Side-chain edits in a minibinder against a DUF86 domain-containing protein

The target was a DUF86 domain-containing protein, with this sequence: MDTTESILTSVKKLLGIDESYTHFDADLIMHINSVFSILGQMGVGPKKGFAISGADEKWSDFLEDDPGRLALVKSYMHLKVRLLFDLPTASSAVDAMNRQISEFEWRLFVAADNAAREGESQNG

The starting design was an 87-residue minibinder: DRDKEMLQEMVDFQRENFKEAVEEYFEETDDEDDREELEEAFEELEEFAEDVSDPENFDEEALEILDEFEAAFDRLVRAMFRILRRR

Structure prediction before any mutation:
Amino acid sequence: MDTTESILTSVKKLLGIDESYTHFDADLIMHINSVFSILGQMGVGPKKGFAISGADEKWSDFLEDDPGRLALVKSYMHLKVRLLFDLPTASSAVDAMNRQISEFEWRLFVAADNAAREGESQNG
Amino acid sequence: DRDKEMLQEMVDFQRENFKEAVEEYFEETDDEDDREELEEAFEELEEFAEDVSDPENFDEEALEILDEFEAAFDRLVRAMFRILRRR
Repeated sequence: MDTTESILTSVKKLLGIDESYTHFDADLIMHINSVFSILGQMGVGPKKGFAISGADEKWSDFLEDDPGRLALVKSYMHLKVRLLFDLPTASSAVDAMNRQISEFEWRLFVAADNAAREGESQNG
Repeated sequence: DRDKEMLQEMVDFQRENFKEAVEEYFEETDDEDDREELEEAFEELEEFAEDVSDPENFDEEALEILDEFEAAFDRLVRAMFRILRRR
């Protein structure tokens, strides 16, 4: 019974924004797309790049391979968008979020590098 | 306060998000050793996530608990990627 989760809707849930409240959608889409651009530079996602324009795009449209990488992508997106949208005031909270961001970037980079090497080995 | 709520939301989201991934790996792998490692790593993660979610723990001790949570999280992610490579 699980439906494919919309990227925009899932980010709004994480920020505590009701799905029907569209006031922030344009700003959120801009932030989300900036993170997809970073993910593309890291080798995560489609080689042509990825962007959303509304609530119709789903996580499976971005990354099809495995739930572990998708979980990392969702966590990374949440942290980056939250820091852009609603920055904590305490330095300890910001430090904790930045440490998690760095960990996720490292893990995403390693996963993308491993996937590229597997493709080269199979071809060559 | 608000910063504590944000950190608790972060931990809760990471726990729920990776619970879904763990459940999918668990259903897709046939190796019982891999299943046991996933369960153990995720149970460890849940234990520390409950500690972080307790409002009374959220002062100087919270940073130490977050360090332990991050270590448990790293163990979980390494187990998941090892399973992925075996596919």

All structures and binding outcomes here are computed predictions, and none was measured in an experiment.

Round 1 changed D to W at position 3, in the binder's first helix, and computed binding went down. D3 had rested against the target's P88, T89, A90 and A93, hydrogen bonding to T89 and to the backbone of T89 and A90. With tryptophan, the complex could not be modelled with confidence. A bulky indole probably could not replace a small hydrogen-bond acceptor at this loop. The starting design remained the working design.

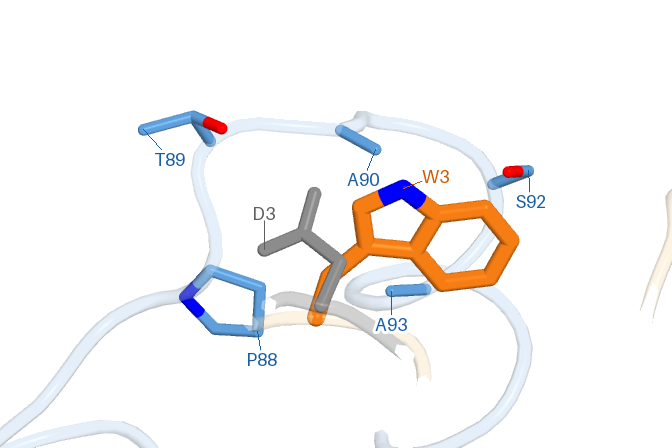
D to W at position 3 near the target's P88, T89 and A90, with the old side chain gray, the new one orange and target residues blue. The close-ups each come from a single predicted structure, whose polar contacts are dashed; the text goes by what most predictions agree on, which may be fewer bonds.

In round 2, M to I at position 10 increased predicted affinity. Methionine had reached from the first helix to the target's L79, M97 and Q100. Isoleucine kept L79 and M97 and traded Q100 for H78 and R82, while the binder's D3 lost some packing. A stiffer, branched side chain may fill this partly hydrophobic patch at less cost in flexibility. I10 entered the working design.

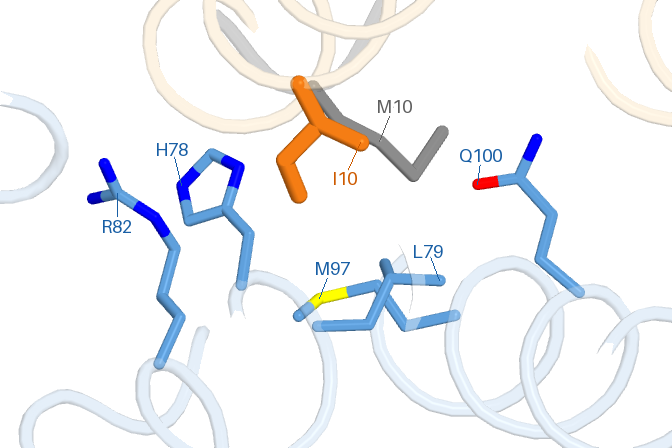
M to I at position 10, with the target's H78, L79, R82, M97 and Q100.

Round 3 made the same exchange a turn away, M to I at position 6, and computed binding stayed about level. Both side chains lay against the target's R82, D86 and P88, suggesting that either nonpolar shape could cover this surface. M6 stayed.

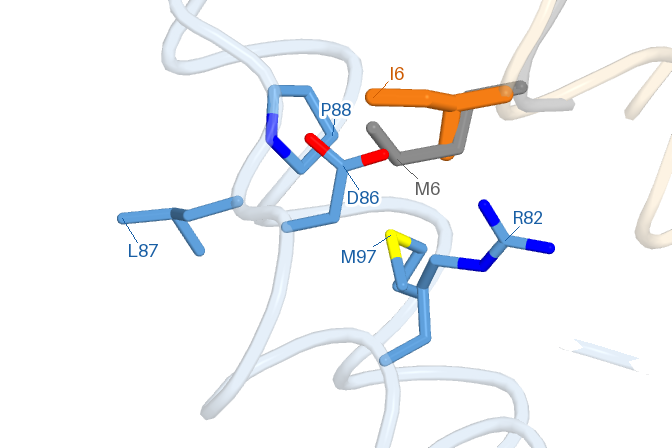
M to I at position 6, beside the target's R82, D86 and P88.

Predicted affinity was much the same after round 4, E to Q at position 9. The first-helix salt bridge to the target's R82 became a hydrogen bond, so a neutral polar partner seemed to serve about as well as a charged one. E9 was retained.

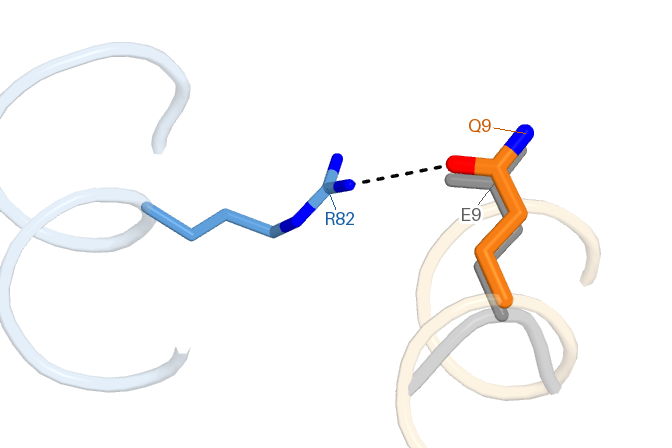
E to Q at position 9, with the target's R82.

Round 5 combined F to Q at position 18 with E to D at position 20, and computed binding fell sharply. In the first helix, F18 had covered the target's A71 and L72, and E20 had hydrogen bonded to the backbone of the target's M1. The edited binder had no reliable placement. Putting an amide on a hydrophobic patch was a plausible cause, but the shorter acid could also have contributed. Neither edit was kept.

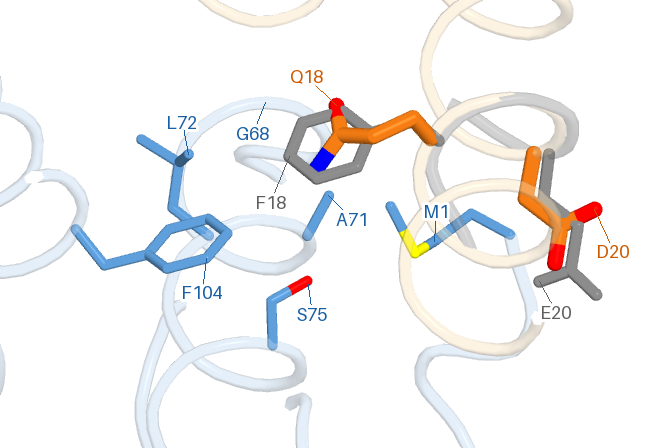
F to Q at position 18 and E to D at position 20, with the target's M1, A71 and L72.

With F to Y at position 13 in round 6, computed binding went up. The old and new rings both lay between the first helix and the target's L14, K74 and H78, and the binder's D3 regained its packing against T89. A hydroxyl may suit the partly polar surroundings, but it formed no evident hydrogen bond, and the contacts left the gain largely unexplained. Y13 was carried forward.

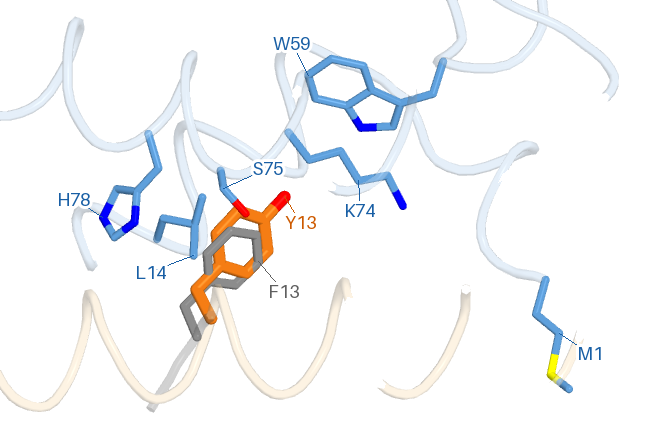
F to Y at position 13, among the target's L14, K74 and H78.

Round 7, Q to A at position 14 of the first helix, decreased predicted affinity. Glutamine had hydrogen bonded to the target's Q100 and leaned on F104, whereas alanine only grazed S75. The methyl group apparently had neither the reach nor the polarity for that role, and Q14 stayed.

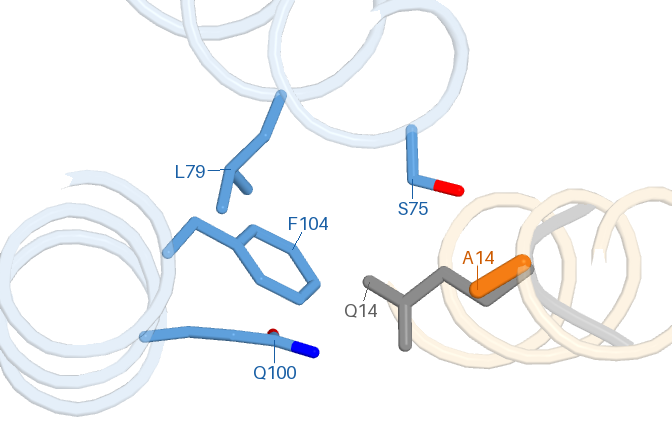
Q to A at position 14, with the target's S75, Q100 and F104.

Round 8 made two edits in the third helix, L to F at position 66 and L to F at position 84, and predicted affinity increased greatly. The binder's L66 had touched the target's A96, and F66 extended that contact to R99 and Q100. At position 84, a glancing approach to the target's D66 became real packing. Elsewhere, the binder's F18 reached F104 and its F58 reached A96, although a few other contacts were lost. The broader rings probably filled space that leucine left open, but their separate contributions were unknown. Both joined the working design.

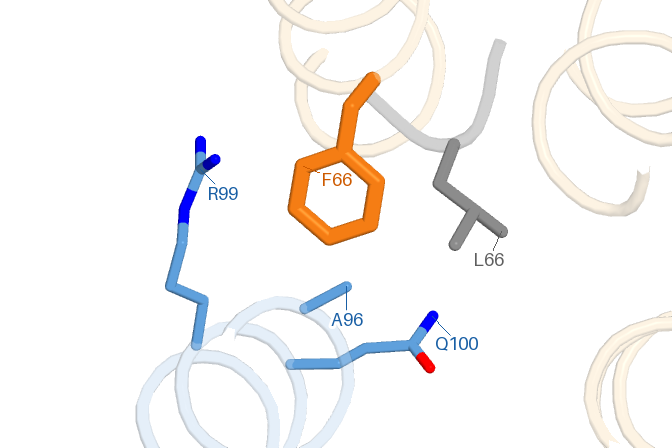
L to F at position 66, against the target's A96, R99 and Q100.

Round 9 tried Q to A at position 14 on this new background, and computed binding went down steeply. The links to the target's Q100 and F104 vanished again. The binder's F18, F58 and F66 also lost contacts gained in round 8, which hinted that Q14 helped to seat the wider interface. The edit was discarded.

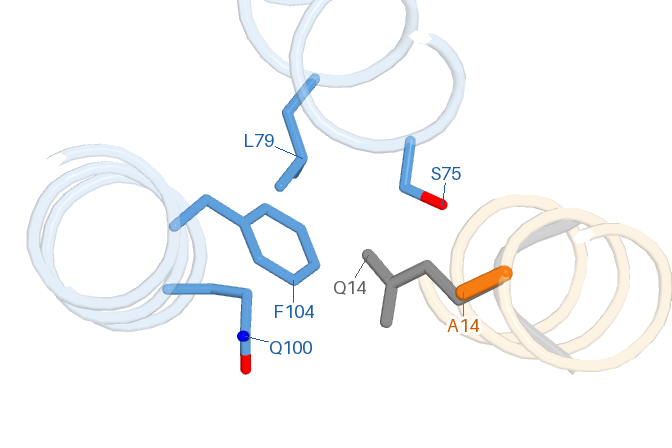
Q to A at position 14, near the target's S75, L79, Q100 and F104.

In round 10, E to I at position 24 raised predicted affinity. Glutamate, late in the first helix, had touched the target's M1 and P67 and hydrogen bonded to the M1 backbone. Isoleucine lost that bond and rested on P67. A hydrocarbon side chain likely suited the proline ring better than a carboxylate, which is costly to strip of water. I24 was adopted.

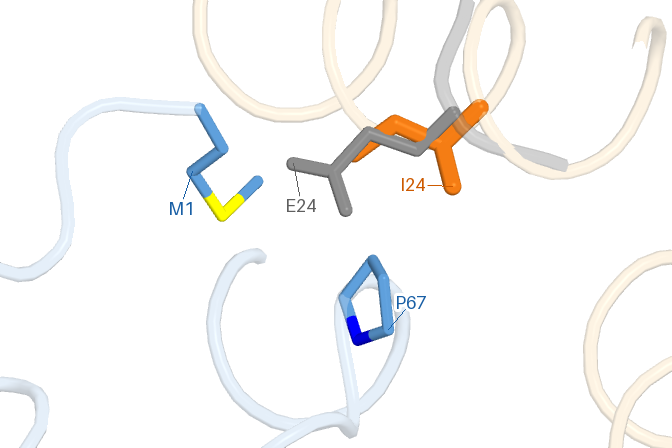
E to I at position 24, with the target's M1 and P67.

Round 11 returned to Q to A at position 14, and predicted affinity decreased by a wide margin. Alanine again gave up the target's Q100 and F104 for a faint touch on S75. New packing by the binder's L7, Y25 and F73 evidently did not compensate, and the working design kept Q14.

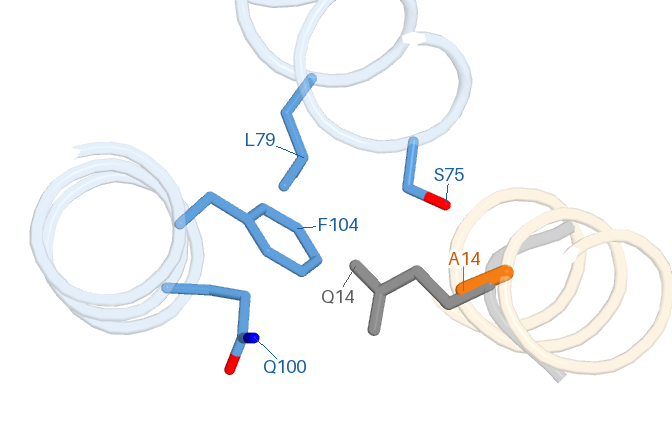
Q to A at position 14, shown with the target's S75, Q100 and F104.

Repeating M to I at position 6 in round 12 left computed binding essentially unchanged. Isoleucine held the target's R82, D86 and P88 but missed L87, which methionine had reached in this background. That contact seemed to matter little, and the edit was not taken up.

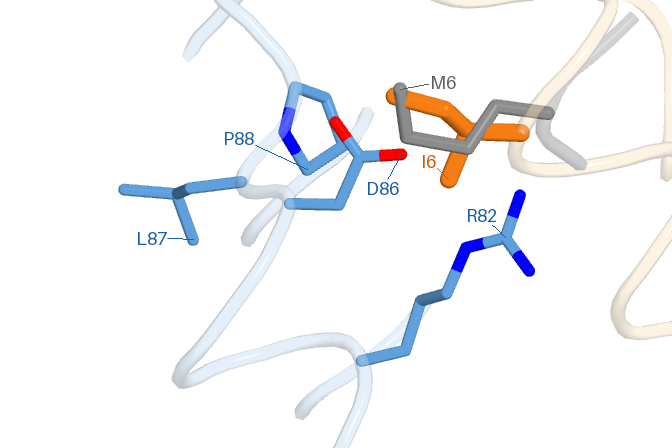
M to I at position 6, with the target's R82, D86, L87 and P88.

Round 13 changed E to S at position 70, in the third helix, and computed binding rose. Glutamate had formed a salt bridge with the target's R99 and a backbone hydrogen bond with R107, but it also pressed against the like-charged E103. Serine instead packed against and hydrogen bonded to the target's Q100, which the binder's F66 now touched again. Relief of repulsion and a closer fit at Q100 may have outweighed the lost bonds. S70 became part of the working design.

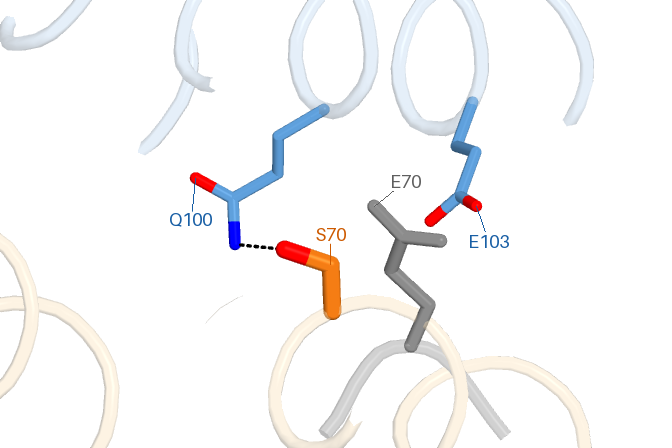
E to S at position 70, with the target's Q100 and E103 and the old binder superimposed on the new pose.

In round 14, M to I at position 6 once more made no appreciable difference to predicted affinity. Isoleucine stayed on the target's R82 and P88 but lost D86, and the binder's R2 lost a hydrogen bond to the L87 backbone. This end of the helix appeared to tolerate small rearrangements. M6 remained.

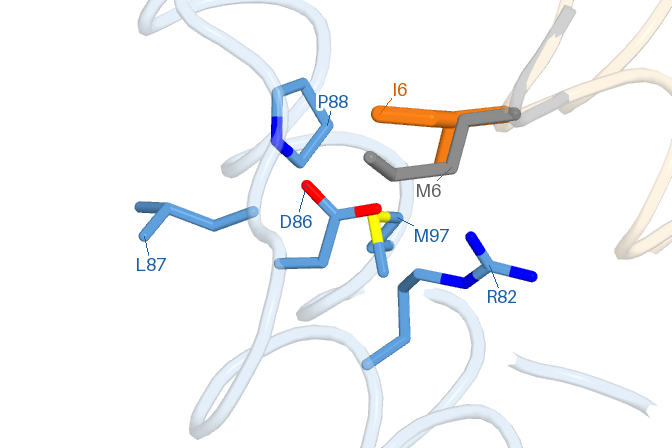
M to I at position 6, near the target's R82, D86 and P88.

Round 15 paired M to I at position 6 with Q to A at position 14, and computed binding dropped heavily. I6 exchanged the target's D86 for M97, while A14 lost Q100 and F104 and kept only a trace of the S75 contact. Because the position 6 edit alone had been neutral on this same working design, the alanine was the likely cause. Both edits were set aside.

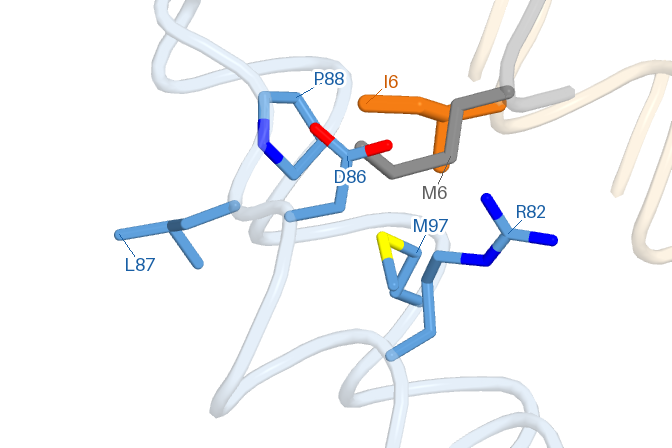
M to I at position 6, with the target's R82, D86, P88 and M97.

Round 16 reversed a charge in the second helix, E to K at position 46, and predicted affinity held roughly steady. Neither side chain made a lasting contact with the target, which probably explained the indifference. E46 stayed.

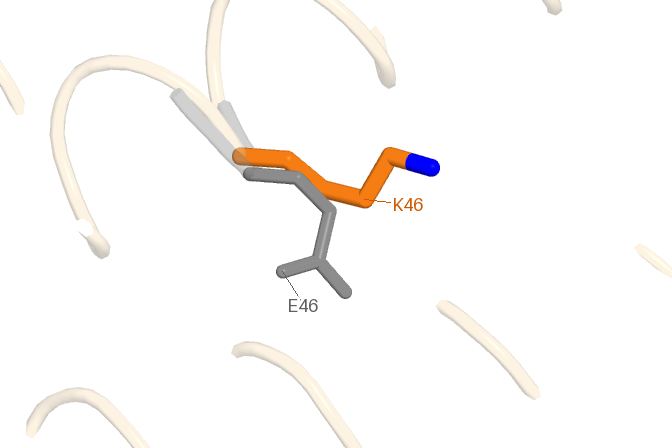
E to K at position 46, with no target residue near enough to be drawn.

The best design overall was therefore the one from round 13, carrying I10, Y13, I24, F66, S70 and F84. Its interface was modelled with confidence, and its predicted affinity was far above that of the start. Its sequence was: DRDKEMLQEIVDYQRENFKEAVEIYFEETDDEDDREELEEAFEELEEFAEDVSDPENFDEEALEIFDEFSAAFDRLVRAMFRIFRRR

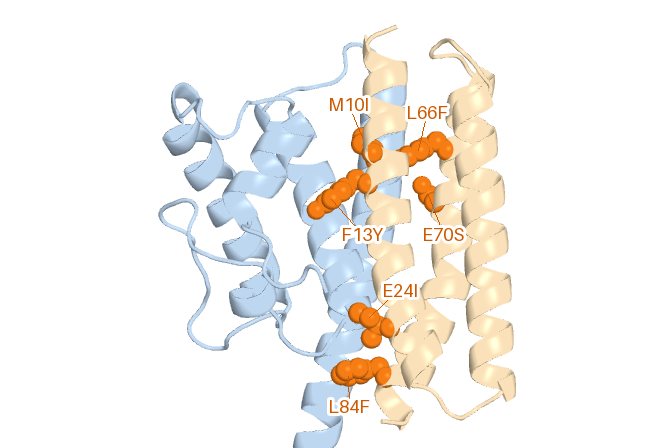
The final complex, with the target pale blue, the binder pale orange and the side chains that differ from the start as orange spheres.

The predictions favored a binder that met this target mainly through its first and third helices. On the first, they favored glutamine at position 14, long and polar enough to engage the target's Q100 and F104, and a small acceptor such as aspartate at position 3 for the T89 and A90 backbone. Isoleucine suited position 10, against the target's L79 and M97, and position 24, against P67. Tyrosine suited position 13, by K74 and H78, and phenylalanine at position 18 covered A71 and L72.

On the third helix, the predictions favored phenylalanines at positions 66 and 84, tested only as a pair, against the target's A96 and D66 respectively, and a small, neutral hydrogen-bonding residue at position 70 beside Q100. Salt bridges from the binder's D67 and D74 to the target's R99 and R107 persisted but were never tested. Positions 6, 9 and 46 tolerated the alternatives tried. The computed results argued against alanine at position 14, tryptophan at position 3, an acid at position 70 next to the target's E103, and the combination of glutamine at position 18 with aspartate at position 20.